# Designing a minibinder for an Anaerococcus phage tail terminator family protein

Target sequence: MITTLDIQNYIADKIHKNFKEKVVERDAKEAYPESCFFIYIDKQEMHSMNISQNKKIYPILIHFKNPSNVTVQETSEKLMRIFDFSHKIKDTWVVVSNFECEIYEEDLMLAFDISFYVGKNRVREEREIMKKLRLKKEE

Starting minibinder sequence: NEEKEEMIEFLDDLFFFVQDFFTKVLDDYLKKNKDSKDKEEVKRIISKIAREGMSIKDLINELIKELEN

Predicted starting complex, target first:
């Protein structure tokens, strides 16, 4: 199962490929550039959808400090376009949803959710065993 | 109720069919064609299909949950 670090590395790589500004570690000891990105993944949610499936959700916050371009709206649209729809992170397809973008003190804040299903493997194995037992009894 | 249990089992199989399509079939196609000229357009389309697939999986699970009551 993919981890918070896998998601953070994926997001950082996407930003690196599309922007000149650097992604800075939140706890970096060095002074950071005037214009840069921060990625915050401080929360994860696990929702029981039914007896056999969970849905995992990671709320993401991207903070673009002091964007250098003249139109913050064009920058926000580019960011949303880069992350929209679905992405493969390692062996898992994740779905992006719930974009919220706002401007705060000249900074751009982009929030969205990354979600994917995680099976309750024990329950699925039990259902497969019961299916095989039922077919065997009918024979 | 045996009829409900059979429907839940069918819906669970359908859920994993949708999931396996993306994780096995489409991923295998992308791996085998990673050097093709149209790989980025195909990847983009697969990304859109994967998002619609999530909606389908959500609805399947809502029905399973209702039947489990």
């Amino acid at each position: 199962m993919i981890t918070t670090l896998d998601i953070q590395n994926y997001i950082a790589d996407k930003i690196h490929k599309n922007f000149k500004e650097k992604v800075v570690e939140r706890d970096a000891k060095e002074a950071y550039p005037e214009s840069c990105f921060f990625i915050y993944i401080d929360k994860q949610e696990m929702h029981s959808m039914n007896i056999s499936q969970n849905k995992k959700i990671y709320p993401i916050l991207i903070h673009f400090k002091n964007p250098s371009n003249v139109t913050v709206q064009e920058t926000s649209e580019k960011l949303m376009r880069i992350f929209d729809f679905s992405h493969k992170i390692k062996d898992t397809w994740v779905v992006v949803s719930n974009f919220e973008c706002e401007i705060y003190e000249e900074d751009l804040m982009l929030a969205f959710d990354i979600s994917f299903y995680v099976g309750k493997n024990r329950v699925r194995e039990e259902r497969e065993i019961m299916k095989k037992l039922r077919l065997k009894k009918e024979e | 109720n045996e009829e409900k249990e059979e429907m839940i089992e069918f819906l669970d199989d359908l859920f994993f069919f949708v999931q396996d399509f993306f994780t096995k079939v489409l991923d295998d196609y992308l791996k085998k064609n990673k050097d093709s000229k149209d790989k980025e357009e195909v990847k983009r389309i697969i990304s859109k299909i994967a998002r619609e697939g999530m909606s389908i999986k959500d609805l399947i699970n809502e029905l399973i949950k209702e039947l489990e009551n």

Every structure and binding effect described here is a computational prediction, not a laboratory measurement.

## Glu5 to Leu

Glu5 sits in the binder's first helix. The starting design has no reliable docked position, so no contacts can be assigned to it. Is Glu5 to Leu likely to strengthen binding?

Yes, by a large predicted margin, and this variant becomes the current lead. Leu5 only grazes the target's Arg134, too little to explain the gain. Leucine's preference for helices may contribute.

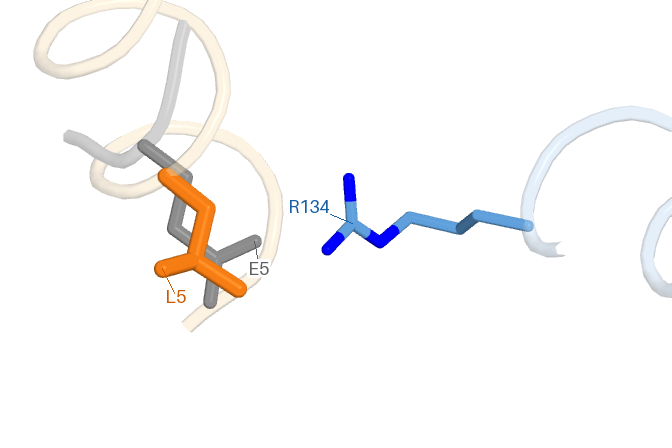
Glu5 to Leu near the target's Arg134, with the old side chain in gray, the new one in orange and target residues in blue. Here and below, any dashes link polar atoms that lie close in one sampled model; the text follows the consensus of the predictions, so the two can differ.

## Asp27 to Ser

Asp27, in the first helix, forms a salt bridge with the target's Lys88 and a hydrogen bond to its Trp93. What is the likely effect of serine here?

A loss in predicted binding. Ser27 hydrogen-bonds to both residues and rests against Lys88, but has no charge to pair with it. The missing salt bridge is a plausible cause, though contacts also shift elsewhere.

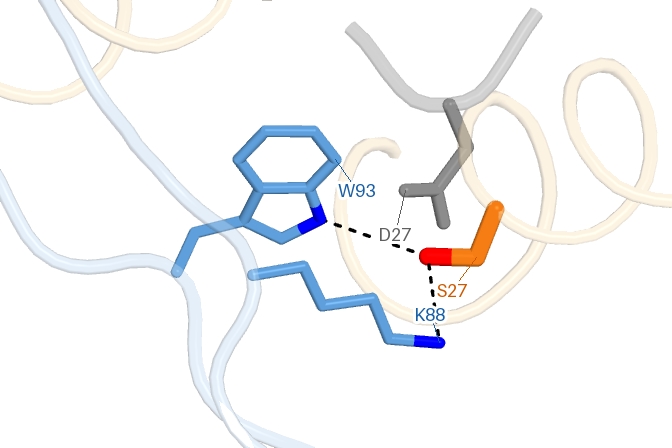
Asp27 to Ser, with the target's Lys88 and Trp93.

## Asp12 to Phe

Asp12, also in the first helix, hydrogen-bonds to the target's Ser52 and lies against its Arg127 in a salt bridge. Does binding survive Asp12 to Phe intact?

No, it is predicted to weaken sharply, and the binder no longer docks convincingly. A bulky, nonpolar ring can replace neither polar interaction, which probably accounts for the loss.

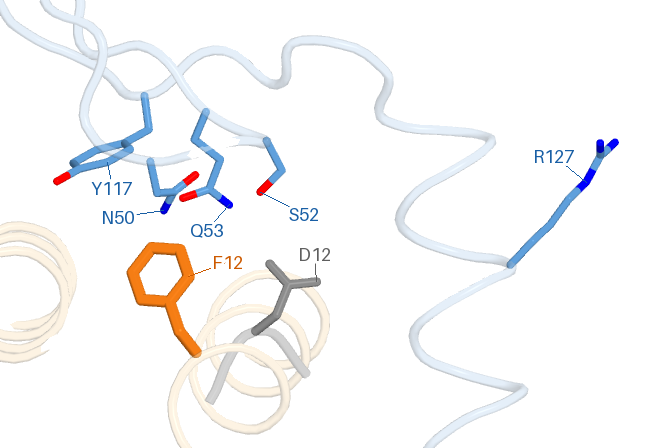
Asp12 to Phe, with the target's Asn50, Ser52, Gln53, Tyr117 and Arg127.

## Glu2 to Tyr

Glu2, at the start of the first helix, makes no lasting contact with the target. Is the Glu2 to Tyr variant a weaker or stronger partner?

Much weaker, the prediction suggests. Tyr2 makes no lasting contact either. Some distant packing changes, including the loss of the binder's Leu26 from the target's Trp93, but the contacts offer no clear explanation.

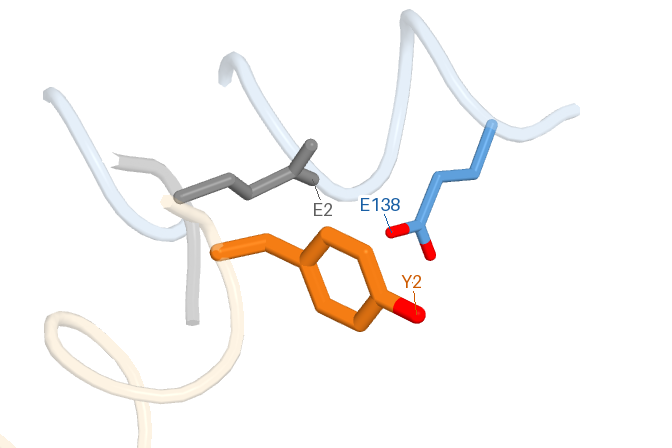
Glu2 to Tyr, with the target's Glu138.

## Phe15 to Ala

Phe15, in the first helix, rests against the target's Gln53 and Tyr117. Following Phe15 to Ala, how does the binder compare with the current lead?

It is expected to bind far worse, and its placement becomes uncertain. Alanine's methyl group is probably too small to cover the surface that the ring occupied.

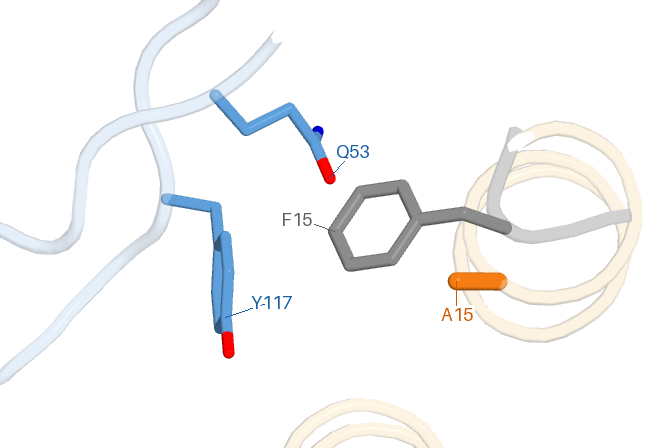
Phe15 to Ala, with the target's Gln53 and Tyr117.

## Asn61 to Ser

Asn61, in the binder's second helix, hydrogen-bonds to the target's Asn50 and Tyr117 and also leans on that tyrosine. How does Asn61 to Ser affect affinity?

Predicted affinity increases greatly, and Ser61 joins Leu5 in the current lead. Serine keeps both kinds of contact with Tyr117 and bonds to Asn50 through its backbone. The binder's Glu68 now meets the target's Asn50 and Ile51, hydrogen-bonding to the latter's backbone, while a close approach of like charges between binder Asp13 and target Glu128 disappears. The smaller side chain may let the helix settle closer.

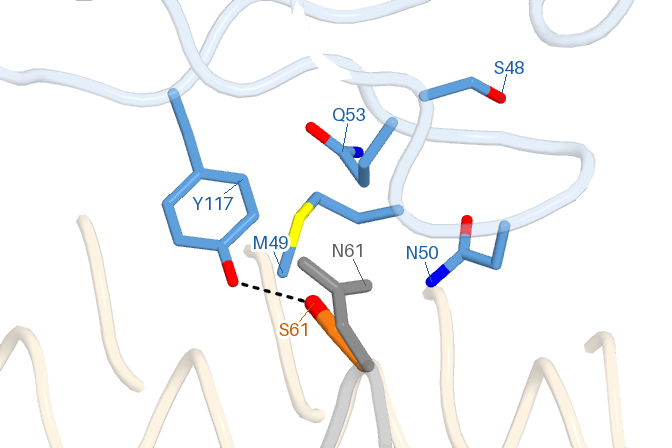
Asn61 to Ser, with the target's Ser48, Met49, Asn50, Gln53 and Tyr117.

## Asp12 to Ile

In the current lead, the binder's Asp12 retains its salt bridge to the target's Arg127. Is Asp12 to Ile likely to strengthen binding?

No, it probably weakens it greatly, and no dependable docking remains. Two differently shaped hydrophobic residues have now fared badly here, suggesting that aspartate's charge or polarity matters.

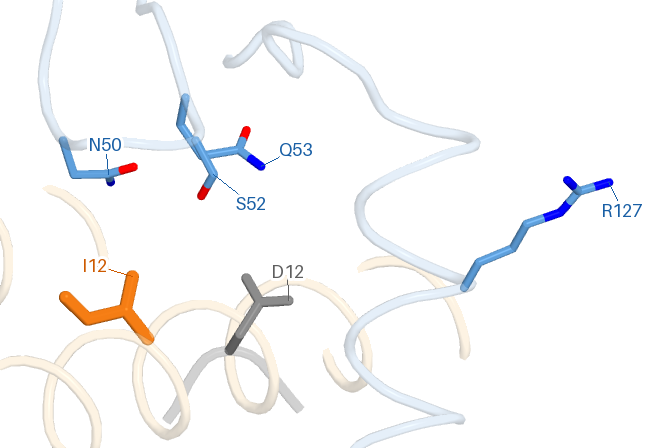
Asp12 to Ile, with the target's Asn50, Ser52, Gln53 and Arg127.

## Glu6 to Arg and Phe15 to Val

In the first helix, Glu6 just brushes the target's Arg134, while Phe15 lies against its Gln53 and Tyr117. What is the likely effect of arginine at 6 with valine at 15?

Likely a large loss in binding, with no trustworthy placement on the target. Valine may be too small, as alanine seemed to be, and Arg6 could repel Arg134. This trial cannot separate the two substitutions.

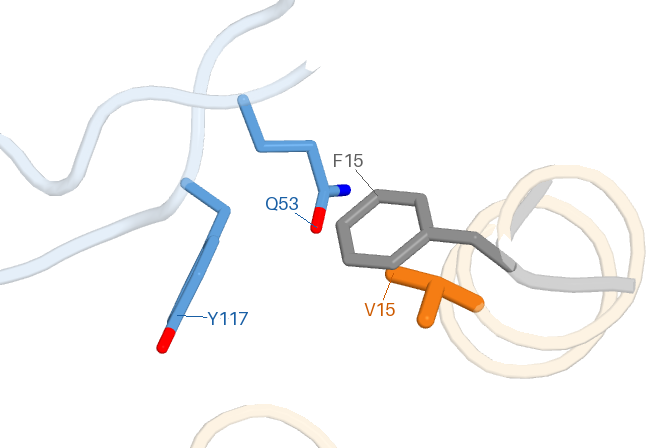
Phe15 to Val, with the target's Gln53 and Tyr117.

## Lys57 to Met

Lys57, in the second helix, lies along the target's Tyr117. Does binding survive Lys57 to Met intact?

No, the prediction is a steep decline. Met57 still touches Tyr117, but the binder loses hydrogen bonds from Ser61 to that tyrosine and from Asp27 to the target's Trp93. Methionine resembles lysine in shape, so the missing positive charge may be what matters.

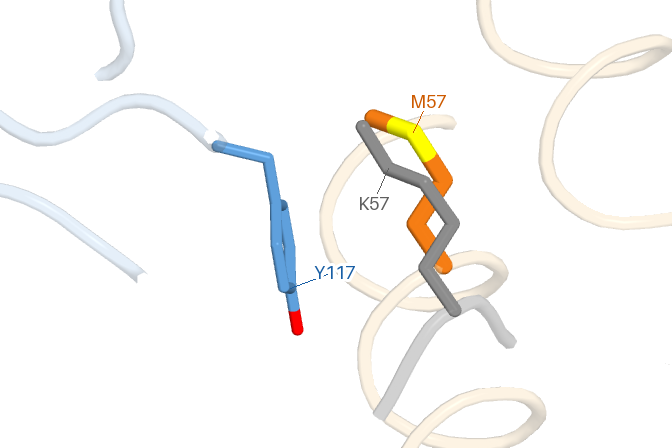
Lys57 to Met, with the target's Tyr117.

## Phe16 to Tyr and Ser47 to Gly

Phe16, in the first helix, presses against the target's Arg124. Ser47, in the second, touches the target's Phe85 and hydrogen-bonds to the backbone of its Ser86. With tyrosine at 16 and glycine at 47, is the binder a weaker or stronger partner?

Far weaker, according to the model. Tyr16 keeps the Arg124 contact and adds a hydrogen bond to the target's Gln53. Gly47 bonds to Ser86 through its backbone but leaves Phe85, as does the binder's Lys43. Glycine may cost packing and helix stability, although neither substitution is tested alone.

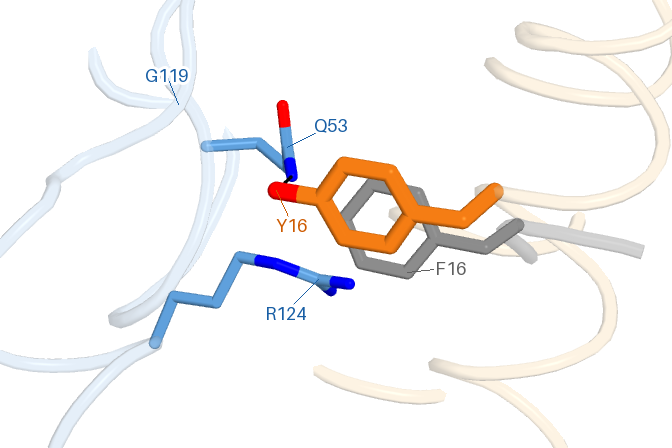
Phe16 to Tyr, with the target's Gln53, Gly119 and Arg124.

## Met7 to Ala

Met7, in the first helix, has no persistent target contact. Following Met7 to Ala, how does the binder compare with the current lead?

It is predicted to bind comparably, and the lead keeps Met7. Ala7 also stays clear of the target, and since alanine suits helices, the fold is probably little disturbed.

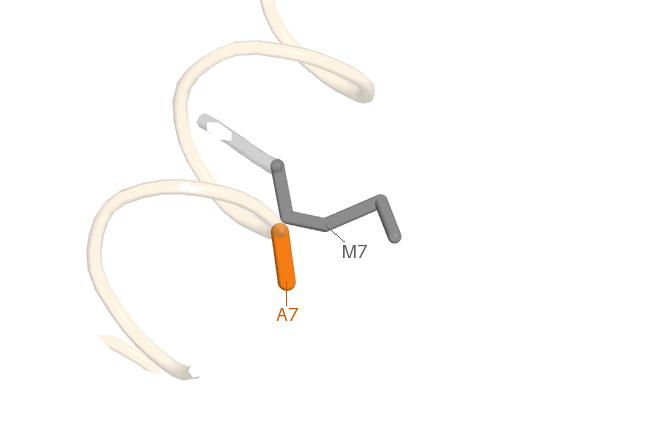
Met7 to Ala, with no target residue near enough to draw.

## Lys57 to Arg

The current lead still has Lys57 resting on the target's Tyr117. How does Lys57 to Arg affect affinity?

There is no discernible effect on predicted affinity, so lysine stays. Arg57 makes the same contact. Together with the methionine result, this suggests that a long, positively charged side chain suits the position, perhaps because cations interact well with aromatic rings.

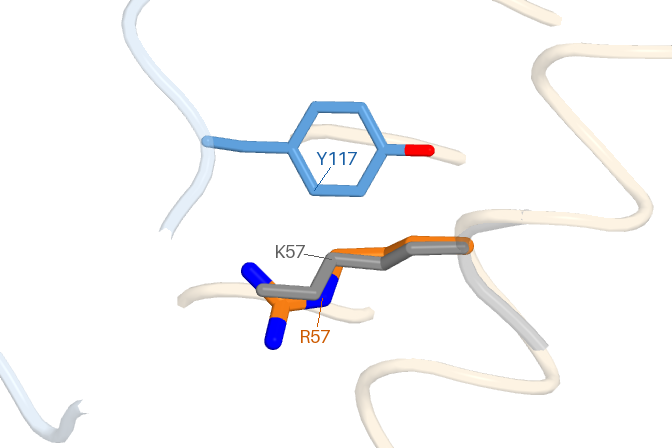
Lys57 to Arg beside the target's Tyr117, with the old binder superimposed on the new pose.

## Leu26 to Ala and Leu30 to Lys

Both of these first-helix leucines sit against the target's Trp93. Are alanine at 26 and lysine at 30 likely to strengthen binding?

Yes, the pair gives a clear predicted gain and enters the current lead. Both new residues still touch Trp93, so the contacts do not reveal why. Alanine might relieve crowding, and lysine might lay its chain along the ring, but neither can be credited alone.

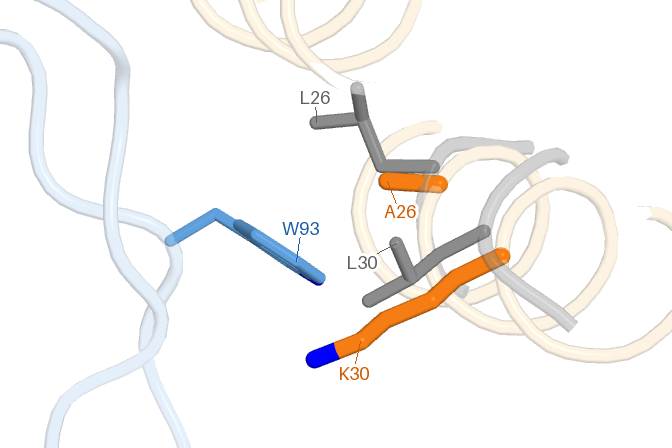
Leu26 to Ala and Leu30 to Lys, with the target's Trp93.

## Phe16 to Trp

In this lead, the binder's Phe16 only skims the target's Gln53 and Arg124. What is the likely effect of tryptophan here?

Likely no real change, and Phe16 remains. Trp16 reaches the target's Val118 and Gly119, and binder Glu9 gains a salt bridge to target Arg127. Meanwhile, the binder's Asp12 and Ser61 each switch hydrogen-bond partners. The larger ring seems to rearrange contacts without a net benefit.

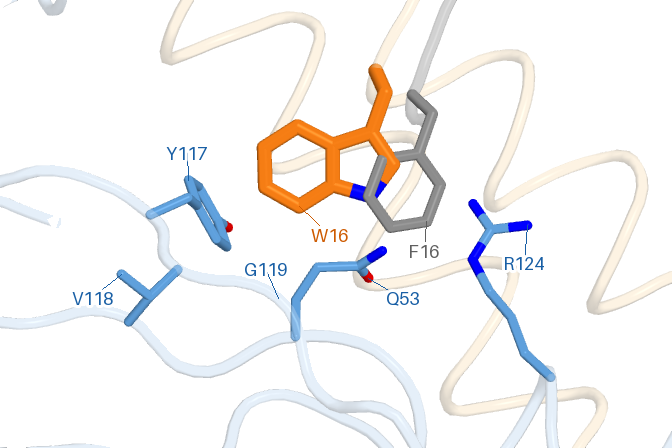
Phe16 to Trp, with the target's Gln53, Tyr117, Val118, Gly119 and Arg124.

## Asp58 to Phe

Asp58, in the second helix, forms a salt bridge with the target's Lys55 and a hydrogen bond to its Tyr117. Does binding survive Asp58 to Phe intact?

No, it is predicted to fall steeply, leaving no credible docked arrangement. As at position 12, the ring probably strands polar partners and may crowd the site.

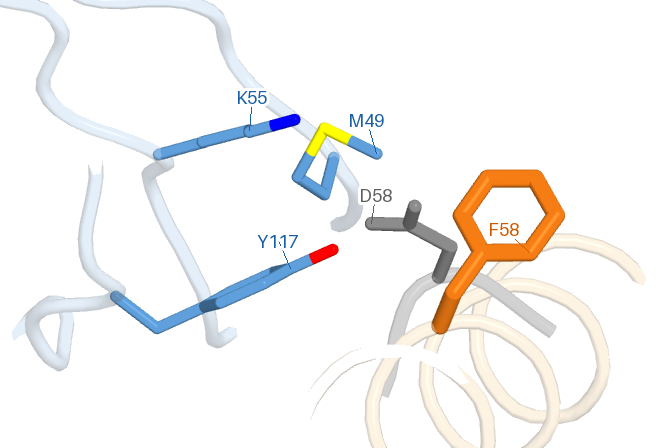
Asp58 to Phe, with the target's Met49, Lys55 and Tyr117.

## Gln19 to His

Gln19, in the first helix, makes only glancing contact with the target's Tyr117. Is the Gln19 to His variant a weaker or stronger partner?

Apparently neither, in the prediction, and the lead keeps Gln19. His19 has no consistent target contact, suggesting that glutamine's light touch contributes little.

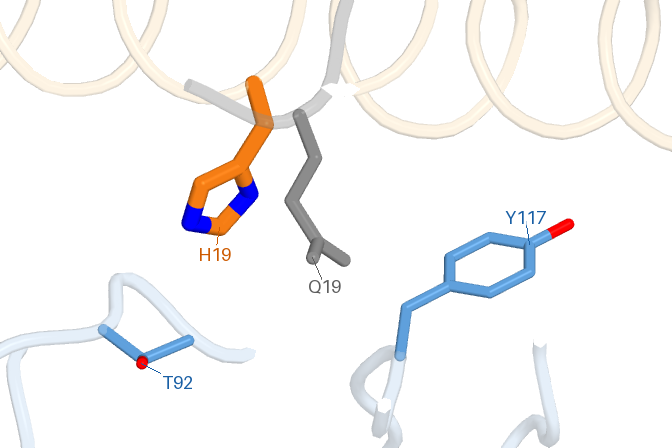
Gln19 to His, with the target's Thr92 and Tyr117.

## What the predictions favor

The best design carries Glu5 to Leu, Leu26 to Ala, Leu30 to Lys and Asn61 to Ser. It docks confidently and is predicted to bind far better than the start.

Final sequence: NEEKLEMIEFLDDLFFFVQDFFTKVADDYKKKNKDSKDKEEVKRIISKIAREGMSIKDLISELIKELEN

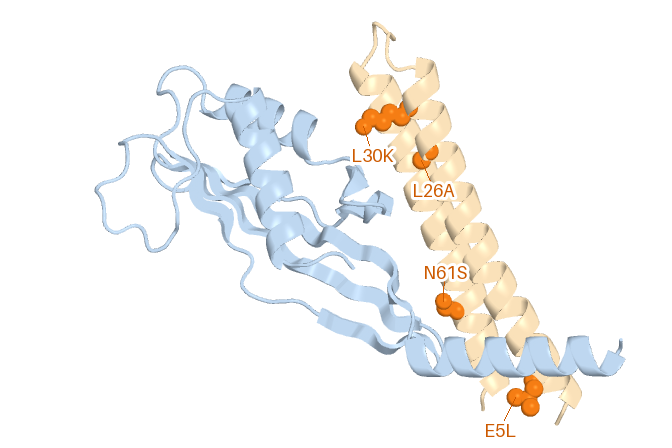
The whole final complex, with the target in pale blue, the binder in pale orange and side chains that differ from the start as orange spheres.

The predictions favor a binder that surrounds two aromatic residues on the target's strands. Around Tyr117, they favor a large ring at binder position 15, lysine or arginine at 57 and a small polar serine at 61, with Met54 adding packing. At Trp93, they favor Ala26 and Lys30 as a pair, alongside Ile46. The binder's Lys43, Arg44 and Ser47 also cover the target's Phe85, and its Glu68 meets the target's Asn50 and Ile51, though these roles are not tested individually.

Acidic side chains appear to anchor the interface, with binder Asp12, Asp27 and Asp58 pairing with target Arg127, Lys88 and Lys55, respectively. The predictions argue against neutralizing these aspartates, shrinking Phe15 or removing the charge at 57. Positions 7, 16 and 19 each tolerate a substitution, but sparse contact does not guarantee freedom: the models strongly prefer leucine to glutamate at 5, and glutamate to tyrosine at 2.